The target is an HTH MarR-type domain-containing protein.

Target sequence: MDFLLFYDSKKKGDTMTYLEKWFDFNRRQKEIESLLEETIAQQSEQSLTLKEFYLLYYLDLAEEKSLRQIDLPDKLHLSPSAVSRMVARLEAKNCGLLSRMCCHQDRRSSFICLTNDGQKTLASLQKTVEESLEAGLDFLI

Starting nanobody, numbered sequentially along the chain: QVQLQESGGGLVQAGGSLRLSCAVSGITVSSAHMYWYRQAPGKQRELVAIIFTVGITFYADSAKGRFTISRDNTKNTVYLQMDNLKPEDTAVYYCNALRDGTHYWGQGTQVTVSS

The two are predicted to dock like this:
């Protein structure tokens, strides 16, 4: 809701229908997401996706840098099975950006947390993503 | 140390074309986000086009479909191909590089489009 009100504050030289405004906004958003996807993939050794970057970002913001896996589908707008595959990829030995947190080293593995490598990877990517967004924000409507 | 030098401006009739060049030294063009800006007399400077480090390009609405930003990494040069020029495209065109949080500016090249 709020972003539509924000978008409506921008004016062009000719009159656009609201459907045309929606398509223009949607095209711009898709362009920025493509920019971020390519930036993240090229700047990470793991060739991370945009959604994988979001997961690292959300973990870093969370208390104790951890979130329950069951909460991730809603945050990421992904199915539980897609989240499970994503977590497995990022936890794998050849990636190692997050791990399953078990509060007592038992089978209560509902938490996912950033590893030290995950935090370092996020910090580097976040710097690059921020610069790409600074460079591209003048085109956001 | 980082230097940007624009060239290729000039006088052209409406409907014509020009190709601007920005020769870069001190950094590689693929390591920076490269911009073209323009400023007409009495107006604020406005963004025309950008080519990001990853090669993706964005354009201002006024430039879409008529202008093309590109780069040649072997010559360390950025280009702005301007087609179907209009009198309102008359401005000083500036090259800019953003790298590691720092903007580097060229001196500008004049483009004048006569009707």
């Amino acid at each position: 809701m709020d972003f539509l009100l924000f978008y409506d504050s921008k004016k062009k030289g000719d009159t656009m229908t609201y459907l045309e405004k929606w398509f223009d906004f949607n095209r711009r958003q898709k362009e920025i997401e493509s920019l971020l996807e390519e930036t993240i993939a090229q700047q990470s050794e793991q060739s991370l996706t945009l959604k994988e970057f979001y997961l690292l970002y959300y973990l870093d913001l969370a208390e104790e840098k951890s979130l329950r896996q069951i909460d991730l589908p809603d945050k990421l707008h992904l199915s539980p099975s897609a989240v499970s595959r994503m977590v497995a990829r990022l936890e794998a030995k050849n990636c190692g950006l997050l791990s399953r947190m078990c509060c007592h080293q038992d089978r209560r593995s509902s938490f996912i947390c950033l590893t030290n490598d995950g935090q370092k990877t996020l910090a580097s990517l976040q710097k690059t993503v921020e610069e790409s967004l600074e460079a591209g924000l003048d085109f956001l409507i | 140390q980082v230097q940007l030098q624009e060239s290729g401006g000039g006088l052209v009739q409406a409907g014509g074309s020009l190709r601007l060049s920005c020769a870069v030294s001190g950094i590689t063009v693929s390591s920076a986000h490269m911009y073209w800006y323009r400023q007409a007399p009495g107006k604020q400077r406005e963004l025309v086009a950008i080519i990001f480090t990853v090669g993706i390009t964005f354009y201002a609405d006024s430039a879409k479909g008529r202008f093309t930003i590109s780069r040649d990494n072997t010559k360390n040069t950025v280009y702005l191909q301007m087609d179907n020029l209009k009198p309102e495209d008359t401005a000083v065109y500036y090259c800019n590089a953003l790298r590691d949080g720092t903007h580097y500016w060229g001196q500008g090249t004049q483009v004048t489009v006569s009707s």

Nothing here has been made or tested, and all structures and binding effects are computed predictions.

Predicted affinity after replacing binder Tyr35 with Pro and Tyr59 with Asp improves. In CDR1, Tyr35 rests against target Ala135, whereas proline makes no lasting contact. In CDR2, position 59 only grazes target Phe139 with either side chain. Framework Leu47 also loses target Asp138, and Asp61 nears the like-charged target Asp24. These contacts do not explain the gain. This variant becomes the working design.

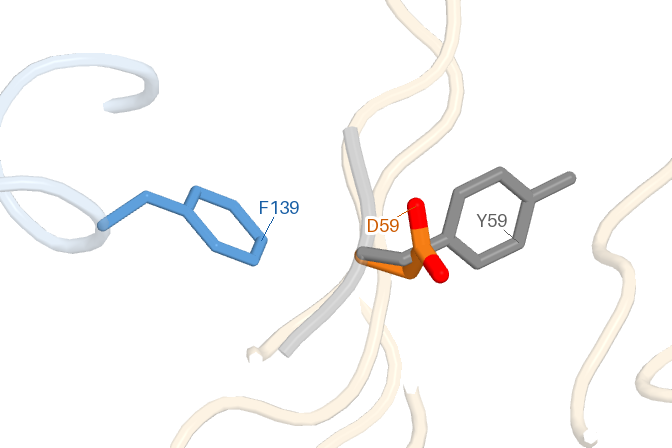
Tyr59 to Asp beside target Phe139, with the old side chain gray, the new one orange and target residues blue. Each close-up shows one of several predicted models, with close polar atoms joined by dashes; the discussion ignores those that don't recur across predictions.

With Phe58 to Met and Leu98 to Phe, the modelled grip on the target tightens. In CDR2, the flexible Met58 keeps target Glu31 and Phe139, gives up Ile32, Leu35 and Gly136, and reaches Arg28. In CDR3, Phe98 extends leucine's contact with target Glu131 to Glu134 and Ala135, plausibly covering more of that helix. Binder Asp59 gains a backbone hydrogen bond to target Arg28, and Leu47 recovers target Asp138, although Asp100 nears the like-charged target Glu131. Both replacements are kept, with neither credited alone.

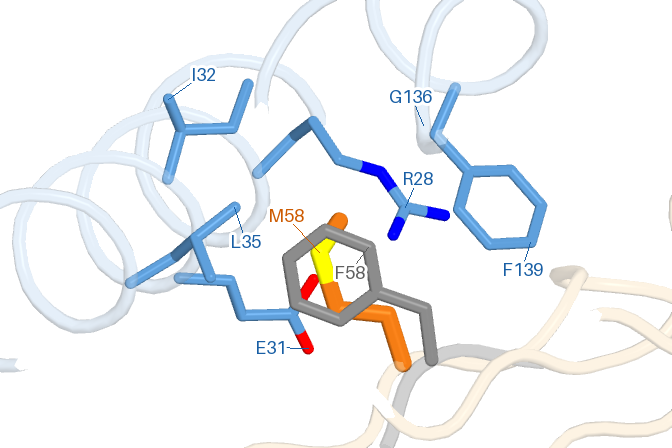
Phe58 to Met among target Arg28, Glu31, Ile32, Leu35, Gly136 and Phe139.

Per the model, binding after Met58 to Phe and Asp59 to Tyr moves downward from the working design. The restored Phe58 regains target Ile32 and Leu35 but leaves Arg28, and Tyr59 lacks the backbone hydrogen bond to that arginine. Binder Ala60 loses target Phe139, while Val54 gains a backbone hydrogen bond to target Gln42. The lost contacts may outweigh the new ones. Met58 and Asp59 stay.

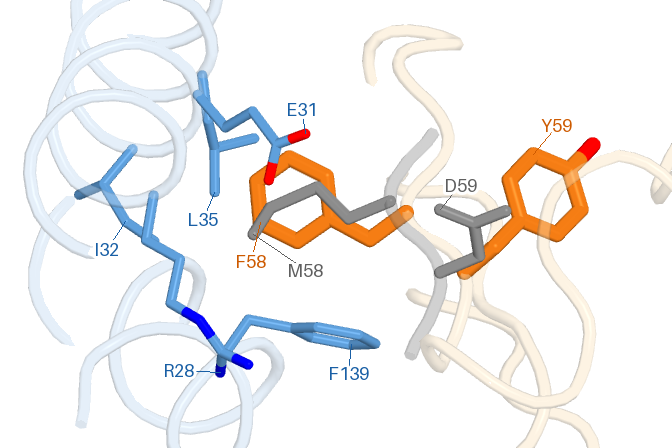
Met58 to Phe and Asp59 to Tyr near target Arg28, Glu31, Ile32, Leu35 and Phe139.

Our model suggests that His33 to Thr with Ile50 to Leu greatly hinders recognition of the target. No reliable bound arrangement emerges. In the working design, CDR1 His33 lies against target Glu131, Ser132 and Ala135, and CDR2 Ile50 against target Ala135 and Phe139. Threonine may be too short, or leucine's different branching may fit poorly. Neither is adopted.

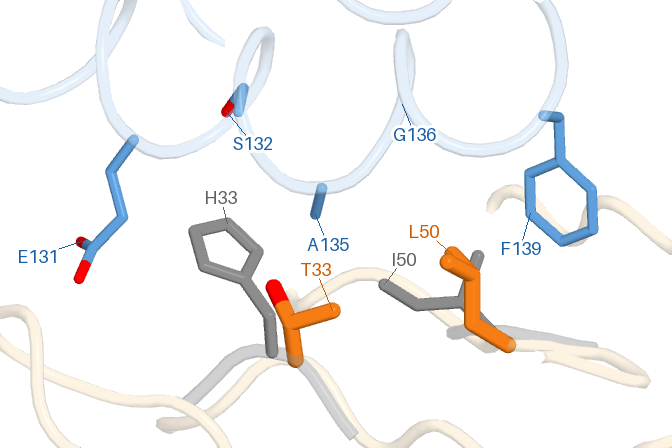
Ile50 to Leu and His33 to Thr near target Glu131, Ser132, Ala135, Gly136 and Phe139.

By the model's reckoning, the variant with Phe52 to Leu and Gly101 to Leu is a much weaker binder than the working design. It cannot be placed on the target with confidence. CDR2 Phe52 normally covers target Leu35, Ala135 and Gly136, and CDR3 Gly101 makes a backbone hydrogen bond to target Glu131. Losing the flat ring or restricting the glycine backbone could each be costly. The pair is dropped.

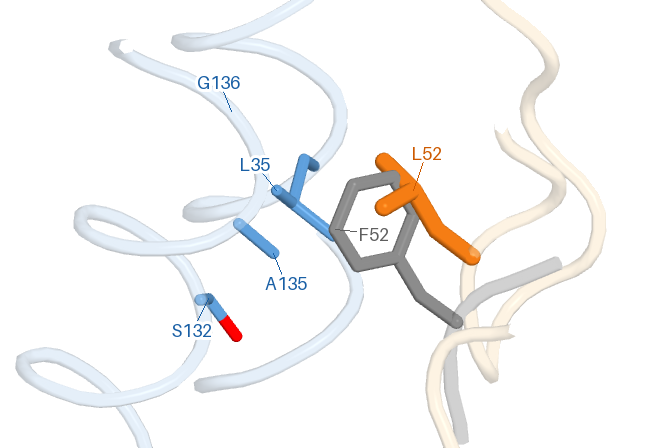
Phe52 to Leu beside target Leu35, Ser132, Ala135 and Gly136.

Predicted affinity after Phe52 to Leu and Phe98 to Ser is sharply reduced, again without a dependable binding position. Both rings lie against target Ala135 in the working design, so removing them probably strips much of the cover from that helix. Leu52 is common to this variant and the previous one, which makes it suspect without isolating it. Both phenylalanines remain.

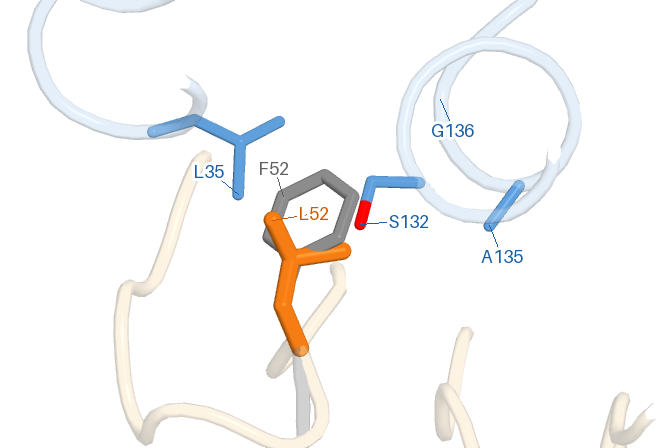
Phe52 to Leu, overlaid on the earlier design's pose, near target Leu35, Ser132, Ala135 and Gly136.

With Val54 to Lys and Met58 to Tyr, the modelled grip loosens greatly, and the position of the binder becomes uncertain. CDR2 Val54 normally sits against target Glu38 and Gln42. Lysine might seem a natural partner for the glutamate, but its length may not suit the site, and a rigid tyrosine may fit less easily than Met58. Neither replacement is kept.

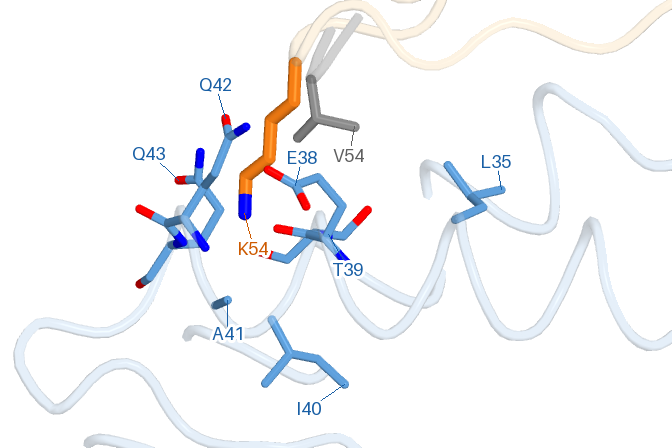
Val54 to Lys, overlaid on the earlier design's pose, near target Leu35, Glu38, Thr39 and Gln42.

Per the model, binding after Met58 to Tyr and Asp59 to Tyr moves steeply downward. Tyr58 hydrogen bonds to the backbone of target Glu31 and lies against Leu35 and Phe139. However, positions 58 and 59 both lose target Arg28, and Ala60 loses target Phe139. The earlier Phe58 and Tyr59 variant differs only by a hydroxyl and loses less, suggesting that this polar group fits poorly despite its hydrogen bond. The working design stands.

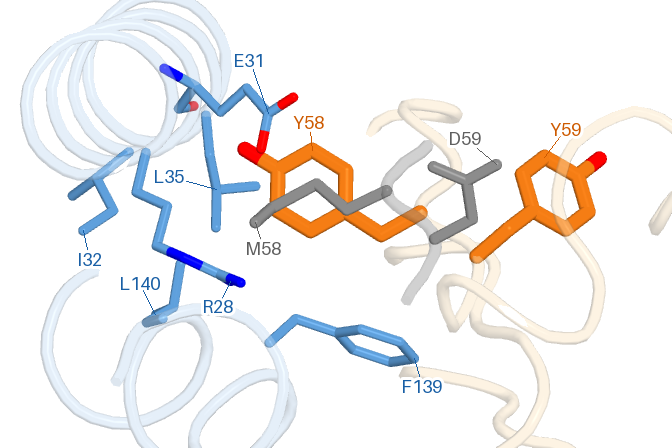
Met58 to Tyr and Asp59 to Tyr near target Arg28, Glu31, Ile32, Leu35 and Phe139.

Our model suggests that His33 to Met with Phe52 to Trp strongly hinders recognition. Met33 holds target Glu131 and Ser132 but loses Ala135, while Trp52 adds target Ser132 to the contacts phenylalanine makes. Elsewhere, Leu47, Ile50 and Met58 lose target Asp138, Ala135 and Arg28, respectively. The larger ring may hold neighboring binder residues off the surface. The variant is set aside.

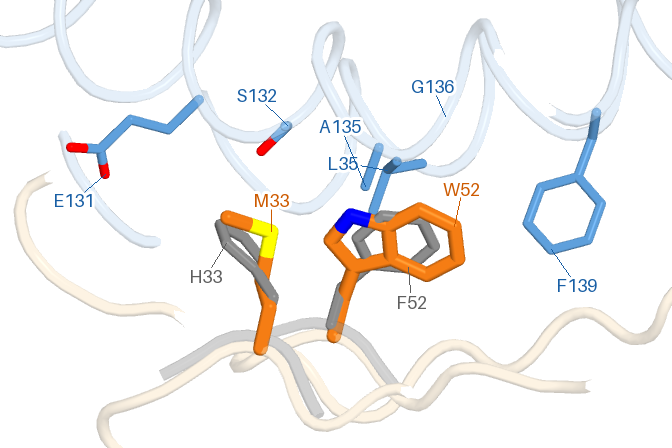
Phe52 to Trp and His33 to Met near target Leu35, Glu131, Ser132, Ala135 and Gly136.

By the model's reckoning, the variant with Met58 to Glu and Gly101 to Ser binds far more weakly than the working design. Glu58 still touches target Phe139 but brings a negative charge beside target Glu31. Positions 58 and 59 lose target Arg28 and Ala60 loses target Phe139, though Val54 gains a backbone hydrogen bond to target Gln42. Ser101 preserves the backbone bond to target Glu131, so repulsion at 58 seems the likelier cause. Neither is retained.

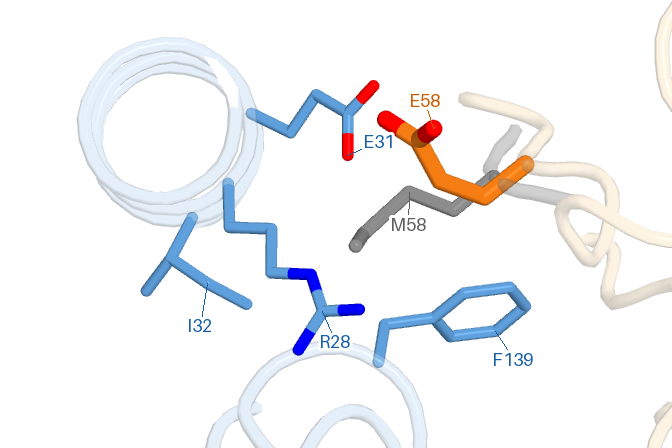
Met58 to Glu among target Arg28, Glu31, Ile32 and Phe139.

Predicted affinity after His33 to Thr and Val54 to His is greatly reduced. No trustworthy complex is available for comparing contacts. Threonine may again fail to span target Glu131, Ser132 and Ala135, while a histidine ring could crowd valine's place by target Glu38 and Gln42. His33 and Val54 stay.

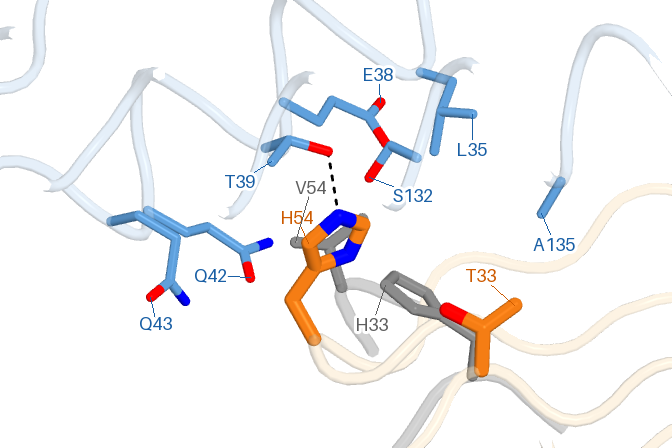
Val54 to His and His33 to Thr near target Glu38, Gln42, Ser132 and Ala135.

With His33 to Glu and Val54 to Gln, the computed grip loosens sharply, leaving no convincing bound arrangement. Glutamate at 33 would put an acid where histidine meets target Glu131, and glutamine would swap a compact nonpolar contact with target Glu38 and Gln42 for a longer polar one. Either could be responsible, and both are discarded.

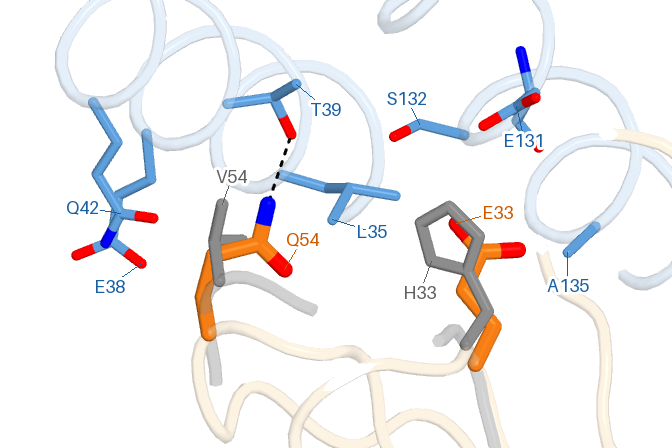
Val54 to Gln and His33 to Glu near target Glu38, Gln42, Glu131 and Ala135.

Per the model, binding after Phe52 to Tyr and Asp59 to Tyr moves upward. Tyr52 keeps target Leu35 but leaves Ala135 and Gly136. Positions 58 and 59 lose target Arg28, and Ala60 loses target Phe139. The gains lie in the framework: Leu47 adds target Gly136 and a backbone hydrogen bond to Asp138, and Lys64 forms a salt bridge with target Glu31. The binder may settle slightly differently, making Arg28 dispensable to the loop. This becomes the working design.

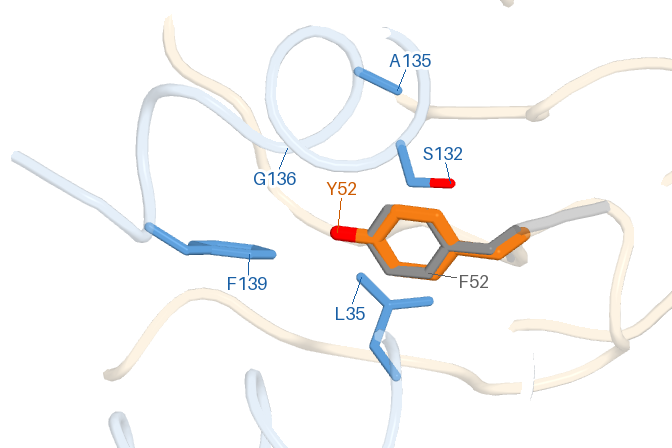
Phe52 to Tyr beside target Leu35, Ser132, Ala135, Gly136 and Phe139.

Our model suggests that Tyr52 to Asp with Tyr59 to Phe severely hinders recognition. The binder finds no well-defined position. Tyr59 only brushes target Phe139, so the more probable cause is trading the ring against target Leu35 for a short, charged side chain. Both tyrosines are retained.

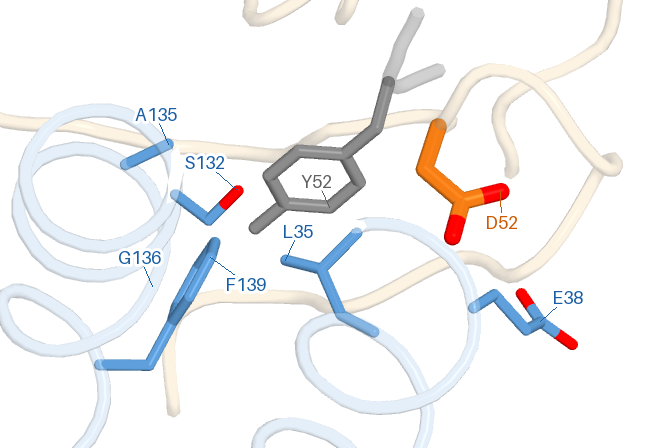
Tyr52 to Asp near target Leu35, Glu38, Ala135 and Gly136.

By the model's reckoning, the variant with Tyr52 to Phe and Gly101 to Asn is a weaker binder than the working design. Phe52 recovers target Ala135 and Gly136, but Asn101 loses glycine's backbone hydrogen bond to target Glu131 and only skims that residue and Glu134. The missing bond or the missing tyrosine hydroxyl could account for the decline. Tyr52 and Gly101 stay.

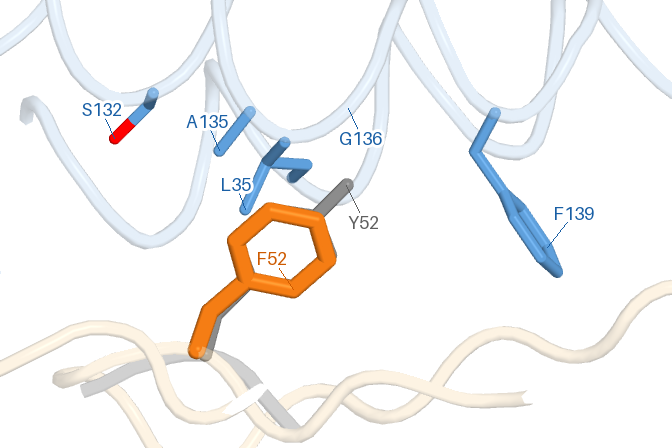
Tyr52 to Phe beside target Leu35, Ser132, Ala135, Gly136 and Phe139.

Predicted affinity after Val54 to Leu and Ile56 to Trp is much reduced. Leu54 adds target Thr39 to Glu38 and Gln42, and Trp56, also in CDR2, adds target Ser34 to Leu35 and Glu38. The broader contacts do not explain the loss, though the extra bulk may strain the loop against this helix. Neither is adopted.

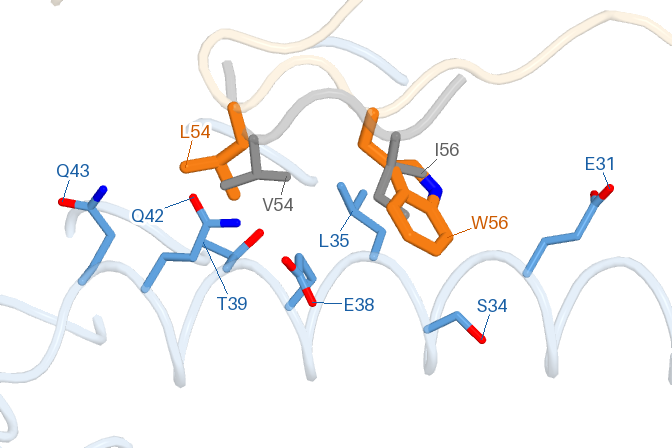
Val54 to Leu and Ile56 to Trp along target Ser34, Leu35, Glu38, Thr39 and Gln42.

With Tyr52 to Trp and Phe98 to Ser, the modelled grip loosens greatly. Trp52 spreads from target Leu35 to Ser132, Ala135, Gly136 and Phe139, while Ser98 keeps none of phenylalanine's contacts. Binder His33 loses target Ser132 and Ala135, and Leu47 loses target Gly136. As before, tryptophan may gain surface at its neighbors' expense, and serine probably leaves a gap. The working design is unchanged.

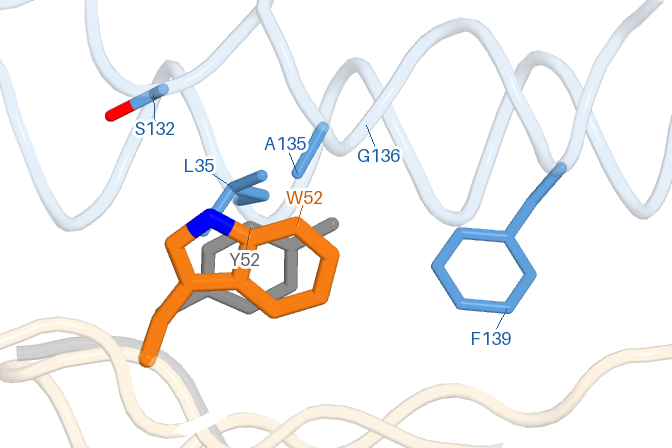
Tyr52 to Trp among target Leu35, Ser132, Ala135, Gly136 and Phe139.

The best design overall comes from the Phe52 to Tyr and Asp59 to Tyr variant. It differs from the start by Pro35, Tyr52, Met58 and Phe98, with Tyr59 restored. It is predicted to bind far better than the start, and its interface is modelled with moderate confidence.

Final sequence: QVQLQESGGGLVQAGGSLRLSCAVSGITVSSAHMPWYRQAPGKQRELVAIIYTVGITMYADSAKGRFTISRDNTKNTVYLQMDNLKPEDTAVYYCNAFRDGTHYWGQGTQVTVSS

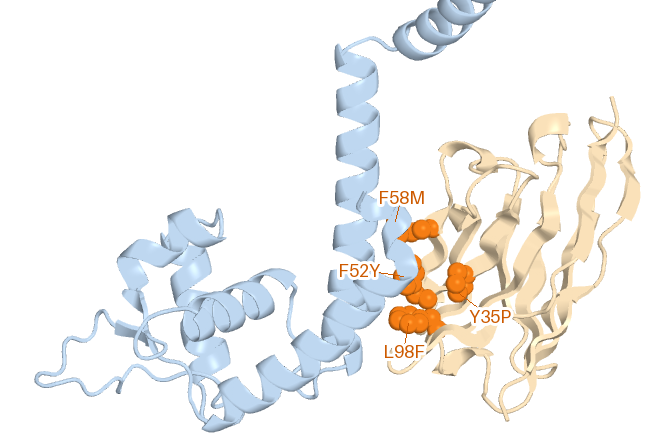
The final complex, with the target pale blue, the binder pale orange and side chains that differ from the start as orange spheres.

The predictions favor a binder that covers two helical stretches of the target, Asp24 to Gln42 and Glu131 to Phe139, with closely fitted side chains. Because replacements come in pairs, preferences at single positions remain inferences. Against the first stretch, the favored binder has a medium-sized aromatic ring at 52, preferably Tyr, on target Leu35, compact branched Val54 and Ile56 by target Glu38, and flexible, uncharged Met58 bridging target Glu31 and Ile32 to Phe139. Framework Asp61 forms salt bridges with target Arg27 and Arg28, and Lys64 with target Glu31, although each also has a like charge nearby.

Against the second stretch, the predictions favor His33 and a large hydrophobic residue such as Phe98 over target Glu131 and Ala135, with aliphatic Leu47 and Ile50 against target Phe139. They also favor keeping the backbone hydrogen bonds from binder Asp100 and Gly101 to target Glu131, and from Leu47 to target Asp138. They disfavor acids at binder positions 33, 52 and 58, tyrosine at 58, loss of the ring at 52, serine at 98, and extra bulk such as tryptophan at 52 or larger residues at 54 and 56, even where that bulk touches more of the target.